Nanobody mutants against an SCP2 sterol-binding domain-containing protein

The binder covers a mostly helical surface of an SCP2 sterol-binding domain-containing protein from an Actinomycetes bacterium, where hydrophobic side chains lie among lysines and an arginine. All structures and binding effects here come from computer prediction, with nothing measured in a laboratory.

Target: MGGLNMPEFPTEDWFQAYVEAINASEEYAEFAATWEGDVVIQIDAEPDKGVTEDVHGLLDLWHGGCRGGGIVDEERAAAAEFAVRAPYSRWKDVIHGDLEPIKGLVQGKLRVRGDLPKILRYVKGTQELAYIAGQVDTTFPDES

Starting nanobody: EVQLVESGGGLVQAGGSLRLSCVASGITIEDAFMAWYRQPPGNERDWVATIIYEYLFYADSVKGRFTVSRDNAKNTLYLQMNSLEPEDTATYYCWDMERKIWGQGTLVTVSS

This is the structural model for those sequences.
């Protein structure tokens, strides 16, 4: 985890910790071994909860790993093959394990730009990404 | 040309059971990503259940009461509905996620 101690979601430090955790997962490497396509996690602002601007977190997912990532501007975010969009509090539910990611996708609670069936072909990989996010030692701006 | 035809709807008392069928043509149901949706009177379509390969996902409102299955020999998707409640009253549709094709629907009415 480098020198970071409990990064705050959704900061740059948090995304760097998440990328490191993805690349440490043997399960993700197996489940997503053939995956090709970068994904933007789009987090809509909830100012009353301490998230004052939308955040676009890029994950350069490739063959069971992540070649890099972090917060990007809207132009770079729009160039990604996939975007998954939800309010901050819904992403917090995913991280806490209170929203199962496949159910979120099929219900439209996690809104996809791109080919949703392609994502759903990687059920185990998608579930592992959410599990890994829940394993990052995370602080939240609306929790003390 | 892909076609999905639902059947098995009808009137049933609360607490009762129904099995809906969705017969597919133009696709192989075994390989398809399929879902059941329902549209209560005067409302939008709500997600009920999804089957992707061997994985099954259910809406919280139906979990434990509804079961999705396939019969590959008959190229048919099923929705077994148990312990039906008046709130389950809706037109039920099957949905092919990849081809974005709906069936015509089958009406389920649950009386109190």
């Amino acid at each position: 985890m480098g020198g970071l101690n409990m990064p705050e979601f959704p900061t740059e430090d948090w995304f760097q910790a998440y990328v490191e955790a993805i690349n440490a997962s043997e399960e993700y490497a197996e489940f997503a071994a053939t995956w090709e396509g970068d994904v933007v996690i789009q987090i809509d602002a909830e100012p009353d909860k301490g998230v004052t601007e939308d955040v676009h977190g890029l994950l350069d997912l490739w063959h069971g790993g992540c070649r890099g990532g972090g917060i990007v501007d809207e132009e770079r975010a729009a160039a990604a093959e996939f975007a998954v969009r939800a309010p901050y509090s819904r992403w917090k539910d995913v991280i806490h394990g209170d929203l199962e990611p496949i159910k979120g996708l099929v219900q439209g609670k996690l809104r996809v730009r791109g080919d949703l069936p392609k994502i759903l072909r990687y059920v185990k990989g998608t579930q592992e990404l959410a599990y890994i996010a829940g394993q990052v030692d995370t602080t939240f701006p609306d929790e003390s | 040309e892909v076609q999905l035809v639902e059947s098995g709807g009808g009137l049933v008392q609360a607490g009762g059971s129904l099995r809906l069928s969705c017969v597919a043509s133009g696709i192989t149901i075994e390989d398809a990503f399929m879902a059941w949706y329902r549209q209560p009177p005067g409302n939008e379509r709500d997600w009920v259940a999804t089957i992707i390969y061997e994985y099954l996902f259910y809406a919280d409102s139906v979990k434990g009461r509804f079961t999705v299955s396939r019969d590959n020999a008959k190229n048919t998707l099923y929705l077994q509905m148990n312990s039906l409640e008046p709130e389950d009253t809706a037109t039920y549709y099957c949905w092919d996620m990849e081809r974005k094709i709906w069936g015509q629907g089958t009406l389920v009415t649950v009386s109190s």

Numbering runs sequentially along each chain, without an antibody scheme. At the start, the binder's F33, I52, Y53, M97 and E98 gather around the target's P117, L120 and R121, while its Y55 lies against target V123 and K124. Binder W47, F57 and D60 cover the target stretch from I102 to Q107. Each mutant is compared with the parent sequence, the best design up to that point.

Mutant 1. It seems from the prediction that I52D, placed in the parent sequence, is unfavorable to binding. I52, in CDR2, rests against the target's L120, and with aspartate the binder no longer has a reliable docked position. A charge beside leucine probably costs water contacts while giving little back.

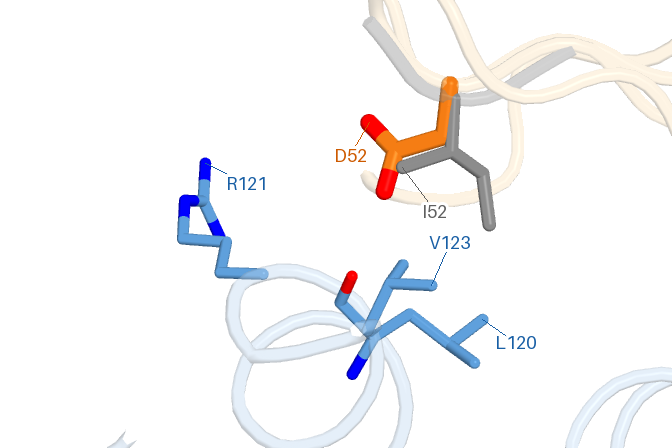
I52D laid onto the parent's pose near L120, R121 and V123, with the old side chain gray, the new one orange and target residues blue. Dashes in these pictures mark polar contacts in a single prediction; the description keeps to bonds found in a majority of the models.

Mutant 2. I52Y is likely detrimental to binding, relative to the parent sequence. The model again cannot place the binder with certainty. Tyrosine offers plenty of nonpolar surface, but its long, flat ring may not fit where isoleucine meets target L120.

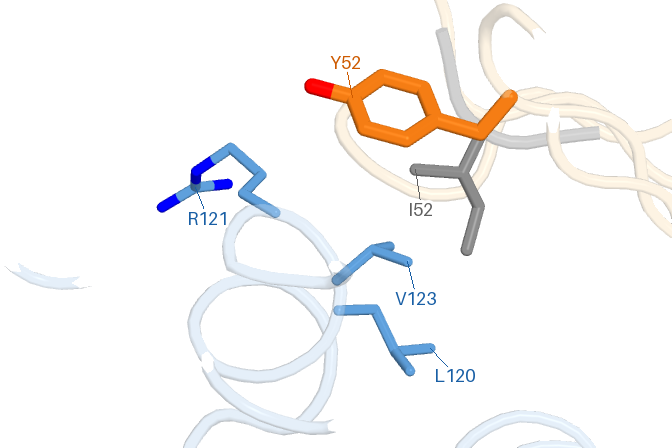
I52Y beside target L120, R121 and V123.

Mutant 3. Together, D31E and Y55F make the nanobody a better predicted binder. Position 31, in CDR1, has no lasting target contact with either acid. Position 55, in CDR2, loses its hydroxyl but still lies against target V123 and K124, and the binder's framework Y37 gains a hydrogen bond to the backbone of target V106. Neither change can be credited alone, and both enter the parent sequence.

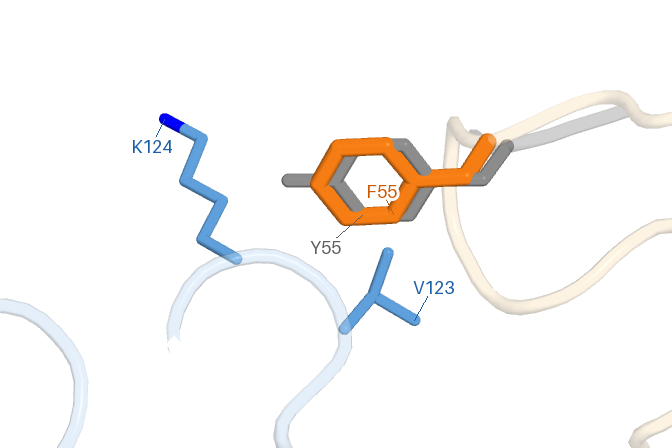
Y55F beside target V123 and K124.

Mutant 4. The sequence containing F57S is predicted to bind much more loosely. F57, in CDR2, covers the target's I102, whereas the serine mutant has no dependable pose. A small polar side chain presumably leaves that hydrophobic spot uncovered.

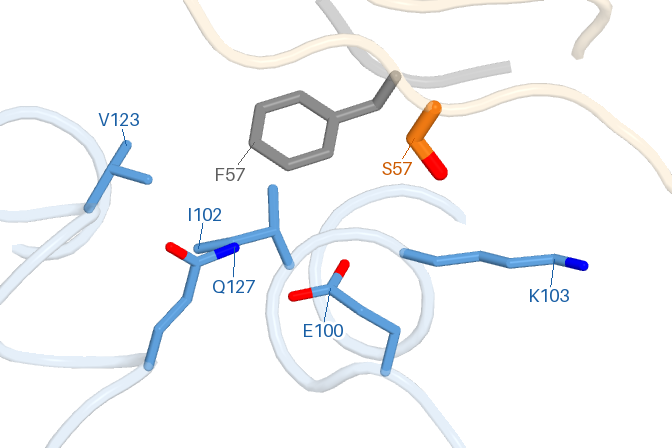
F57S with target E100, I102, K103, V123 and Q127.

Mutant 5. The model suggests that F33E with F55M leaves affinity far lower than before. In the parent, CDR1's F33 touches target P117, L120 and R121, and F55 touches V123 and K124. The mutant's placement is uncertain. Glutamate might suit the arginine but is a poor partner for proline and leucine, and methionine lacks a rigid ring. Either could be responsible.

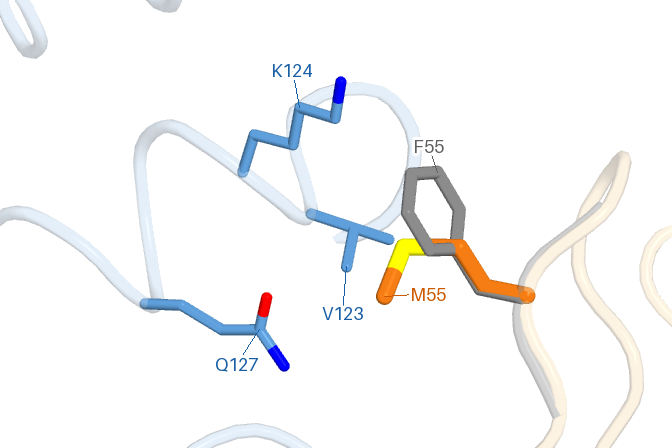
F55M laid onto the parent's pose near target V123, K124 and Q127.

Mutant 6. With F57V and E98Q, this binder is expected to hold the target much more loosely. No trustworthy pose emerges. Valine has less reach toward target I102, while glutamine removes the charge with which E98, in CDR3, forms a salt bridge to target R121. The two costs cannot be separated here.

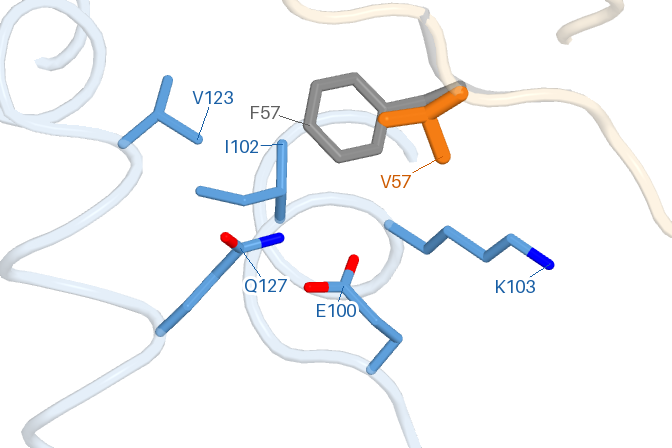
F57V laid onto the parent's pose near target E100, I102, K103, V123 and Q127.

Mutant 7. The pair I52F and F55L appears strongly unfavorable to predicted binding. It adds a ring where the binder meets target L120 and removes one beside V123 and K124, and the docking becomes unreliable. Both positions stay hydrophobic, which suggests that shape matters at one or both.

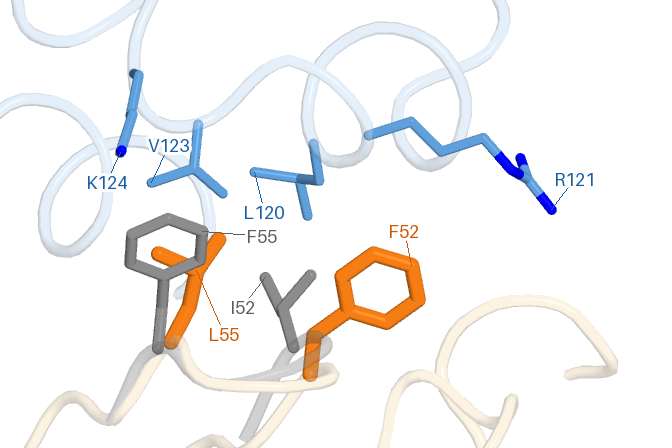
I52F and F55L laid onto the parent's pose near target L120, R121, V123 and K124.

Mutant 8. F55G is likely very detrimental to binding. Glycine has no side chain to lay against target V123 and K124, and the model finds no convincing arrangement of the complex. The missing surface is a plausible cause, perhaps along with a more flexible CDR2.

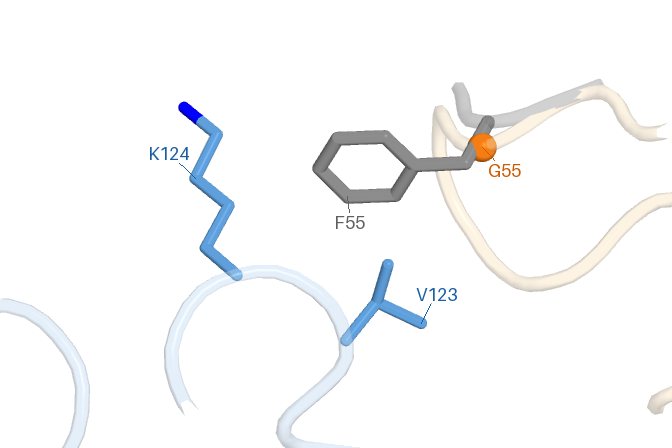
F55G beside target V123 and K124.

Mutant 9. Relative to the parent sequence, M97F makes a far better predicted binder. The CDR3 methionine touches only target L120, whereas phenylalanine keeps that contact and also reaches V106 and L116. The broad ring seems to fill a hydrophobic patch spanning both helical stretches of the site. M97F is carried forward.

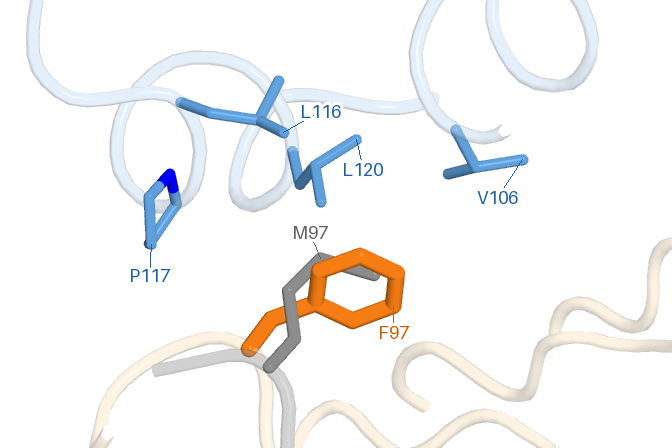
M97F among target V106, L116, P117 and L120.

Mutant 10. The sequence containing Y53P binds much more loosely in the model. Y53, in CDR2, lies along target R121, and proline makes no persistent contact. Binder I52 also loses target V123, binder F57 loses E100 and K103, and binder K63 comes close to the like-charged target K103. These wider effects suggest that proline disturbs the loop as well as removing the ring.

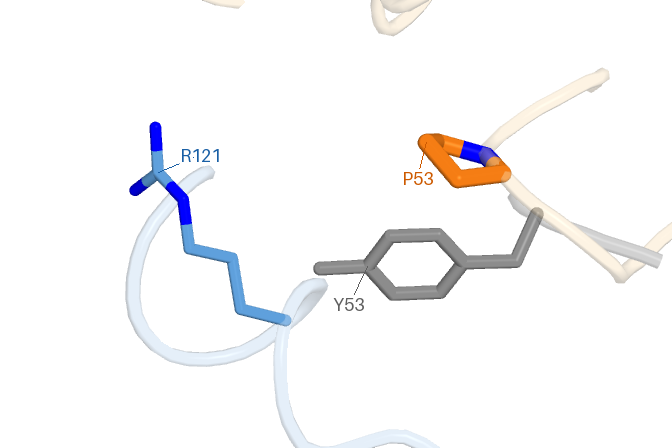
Y53P beside target R121.

Mutant 11. The model suggests that F97L leaves affinity much lower than before. Leucine keeps target L120 and picks up P117 but gives up V106 and L116, and the hydrogen bond from binder Y37 to V106 disappears. Like methionine, leucine is hydrophobic yet seems unable to span the patch that the ring covers.

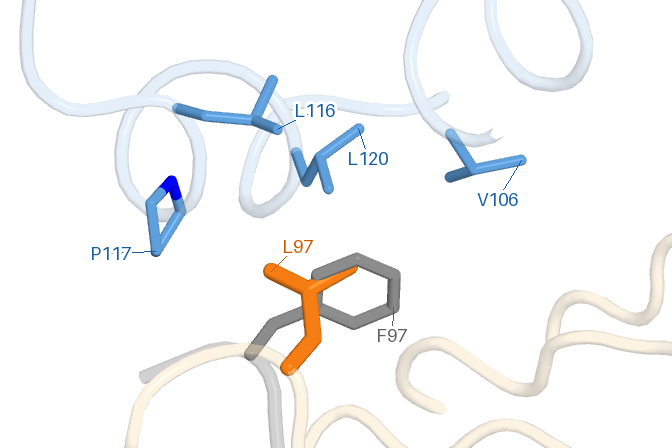
F97L among target V106, L116, P117 and L120.

Mutant 12. With F33W, the binder is predicted to grip the target far more loosely. In the present parent, F33 contacts target L120 and R121. The tryptophan mutant cannot be docked with any assurance, possibly because its larger ring system crowds this part of the helix.

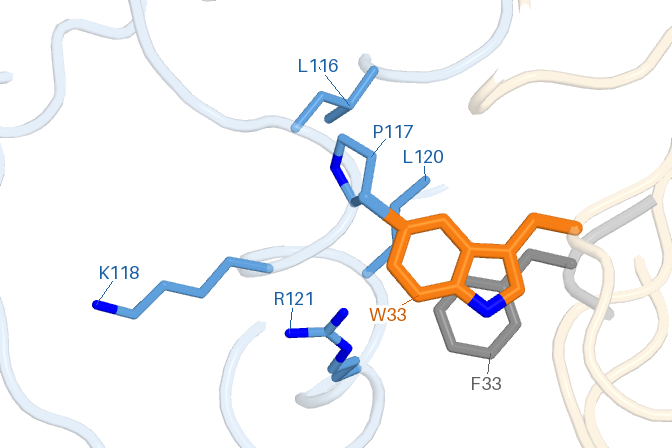
F33W with target L116, P117, K118, L120 and R121.

Mutant 13. On its own, F55L seems strongly unfavorable to modelled binding. Leucine retains target V123 but loses K124, and binder I52 also slips away from V123. An aromatic face probably lies along the lysine's carbon chain better than a branched side chain does. This change may account for at least part of the loss in mutant 7.

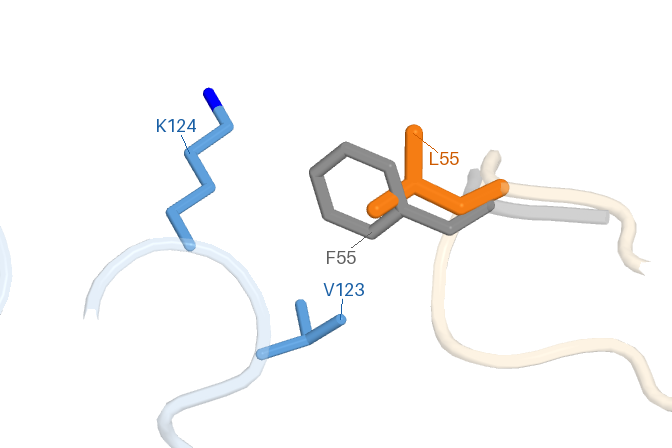
F55L beside target V123 and K124.

Mutant 14. E98V is likely highly detrimental to binding. Valine still touches target P117 but cannot form the salt bridge with R121. No other contact is seen to change, so the charge pair appears to be the main value of this position.

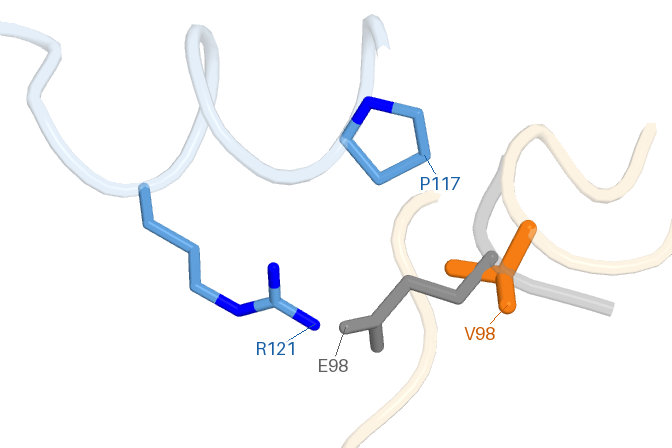
E98V beside target P117 and R121.

Mutant 15. Relative to the parent sequence, F33I gives a better predicted binder. Isoleucine keeps target L120 and R121 and restores contact with P117. R121 also gains hydrogen bonds with the backbone of binder E31 and with Y53. The compact side chain may let the loops settle around the arginine, consistent with tryptophan faring poorly here. F33I joins the parent sequence.

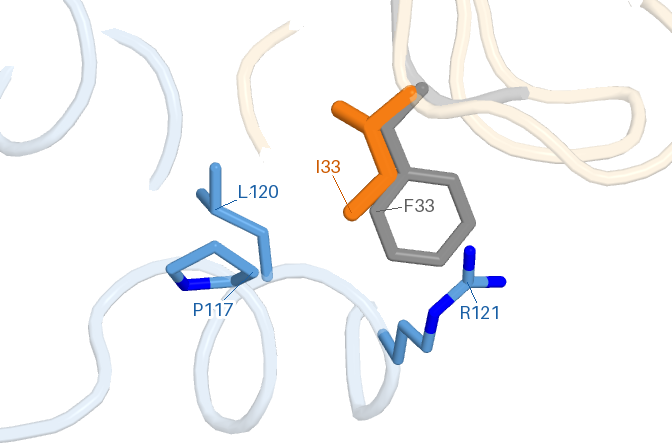
F33I among target P117, L120 and R121.

Mutant 16. The sequence containing F57I is expected to bind much more loosely. Isoleucine keeps target I102 and K103 but loses E100, and the backbone hydrogen bond from binder Y58 to K103 is gone. A new contact between binder T50 and target V106 does not compensate. As with serine and valine, the replacement probably lacks the ring's reach.

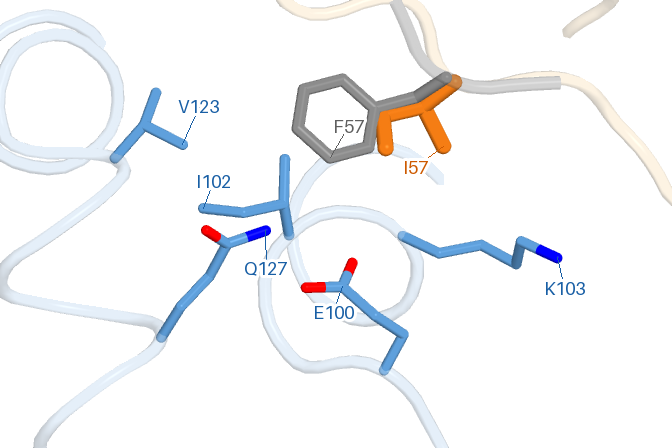
F57I with target E100, I102, K103, V123 and Q127.

Mutant 17. The model suggests that I52L with Y53L leaves affinity lower than before. L52 keeps target L120 and V123 and adds R121, but L53 loses both the hydrogen bond and the side-chain packing that tyrosine has with R121. Binder F57 also loses target E100. The contacts point toward the missing tyrosine, though neither change is tested alone.

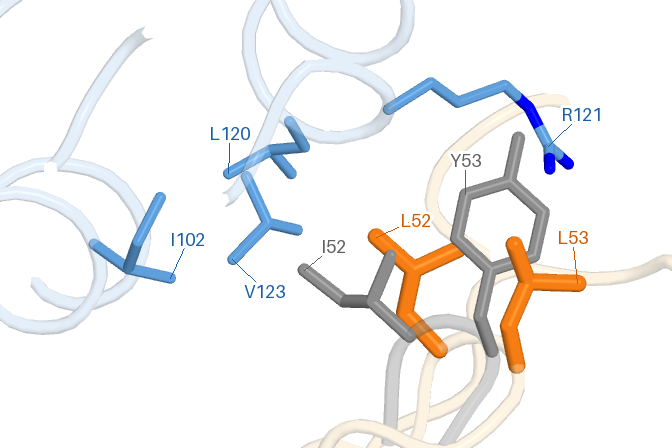
I52L and Y53L with target I102, L120, R121 and V123.

The best design overall is mutant 15, which carries D31E, F33I, Y55F and M97F. Its predicted binding is far better than that of the starting nanobody, and its interface is modelled with confidence.

Final sequence: EVQLVESGGGLVQAGGSLRLSCVASGITIEEAIMAWYRQPPGNERDWVATIIYEFLFYADSVKGRFTVSRDNAKNTLYLQMNSLEPEDTATYYCWDFERKIWGQGTLVTVSS

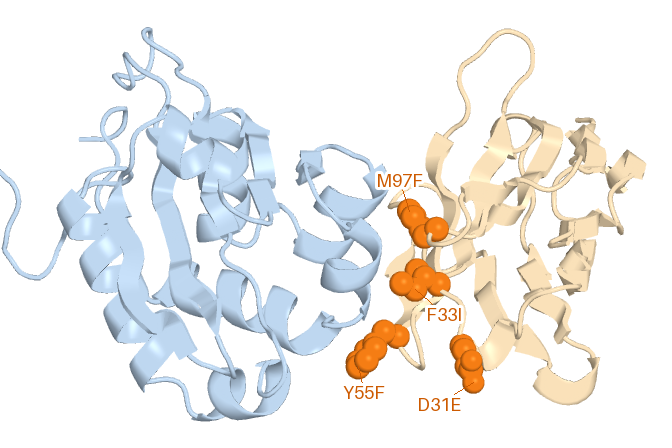
The whole final complex, with the target pale blue, the binder pale orange and side chains that differ from the start as orange spheres.

For this target, the predictions favor closely fitted hydrophobic side chains around L120. Phenylalanine suits binder position 97, where it joins target V106, L116 and L120, and compact isoleucines suit 33 and 52. Aromatic rings are favored at binder 55, against target V123 and K124, and at 57, against E100, I102 and K103.

The preferred polar contacts center on target R121, which takes a salt bridge from binder E98 and hydrogen bonds from Y53 and the E31 backbone. Along the other stretch, binder W47 covers target K103, V106 and Q107, D60 and the Y58 backbone engage K103, and Y37 bonds to the V106 backbone, although none of these binder positions is varied.

The predictions argue against aspartate or tyrosine at binder 52, tryptophan at 33, proline at 53 and loss of the acid at 98. They also disfavor giving up the rings at 55, 57 and 97, even for another hydrophobic side chain.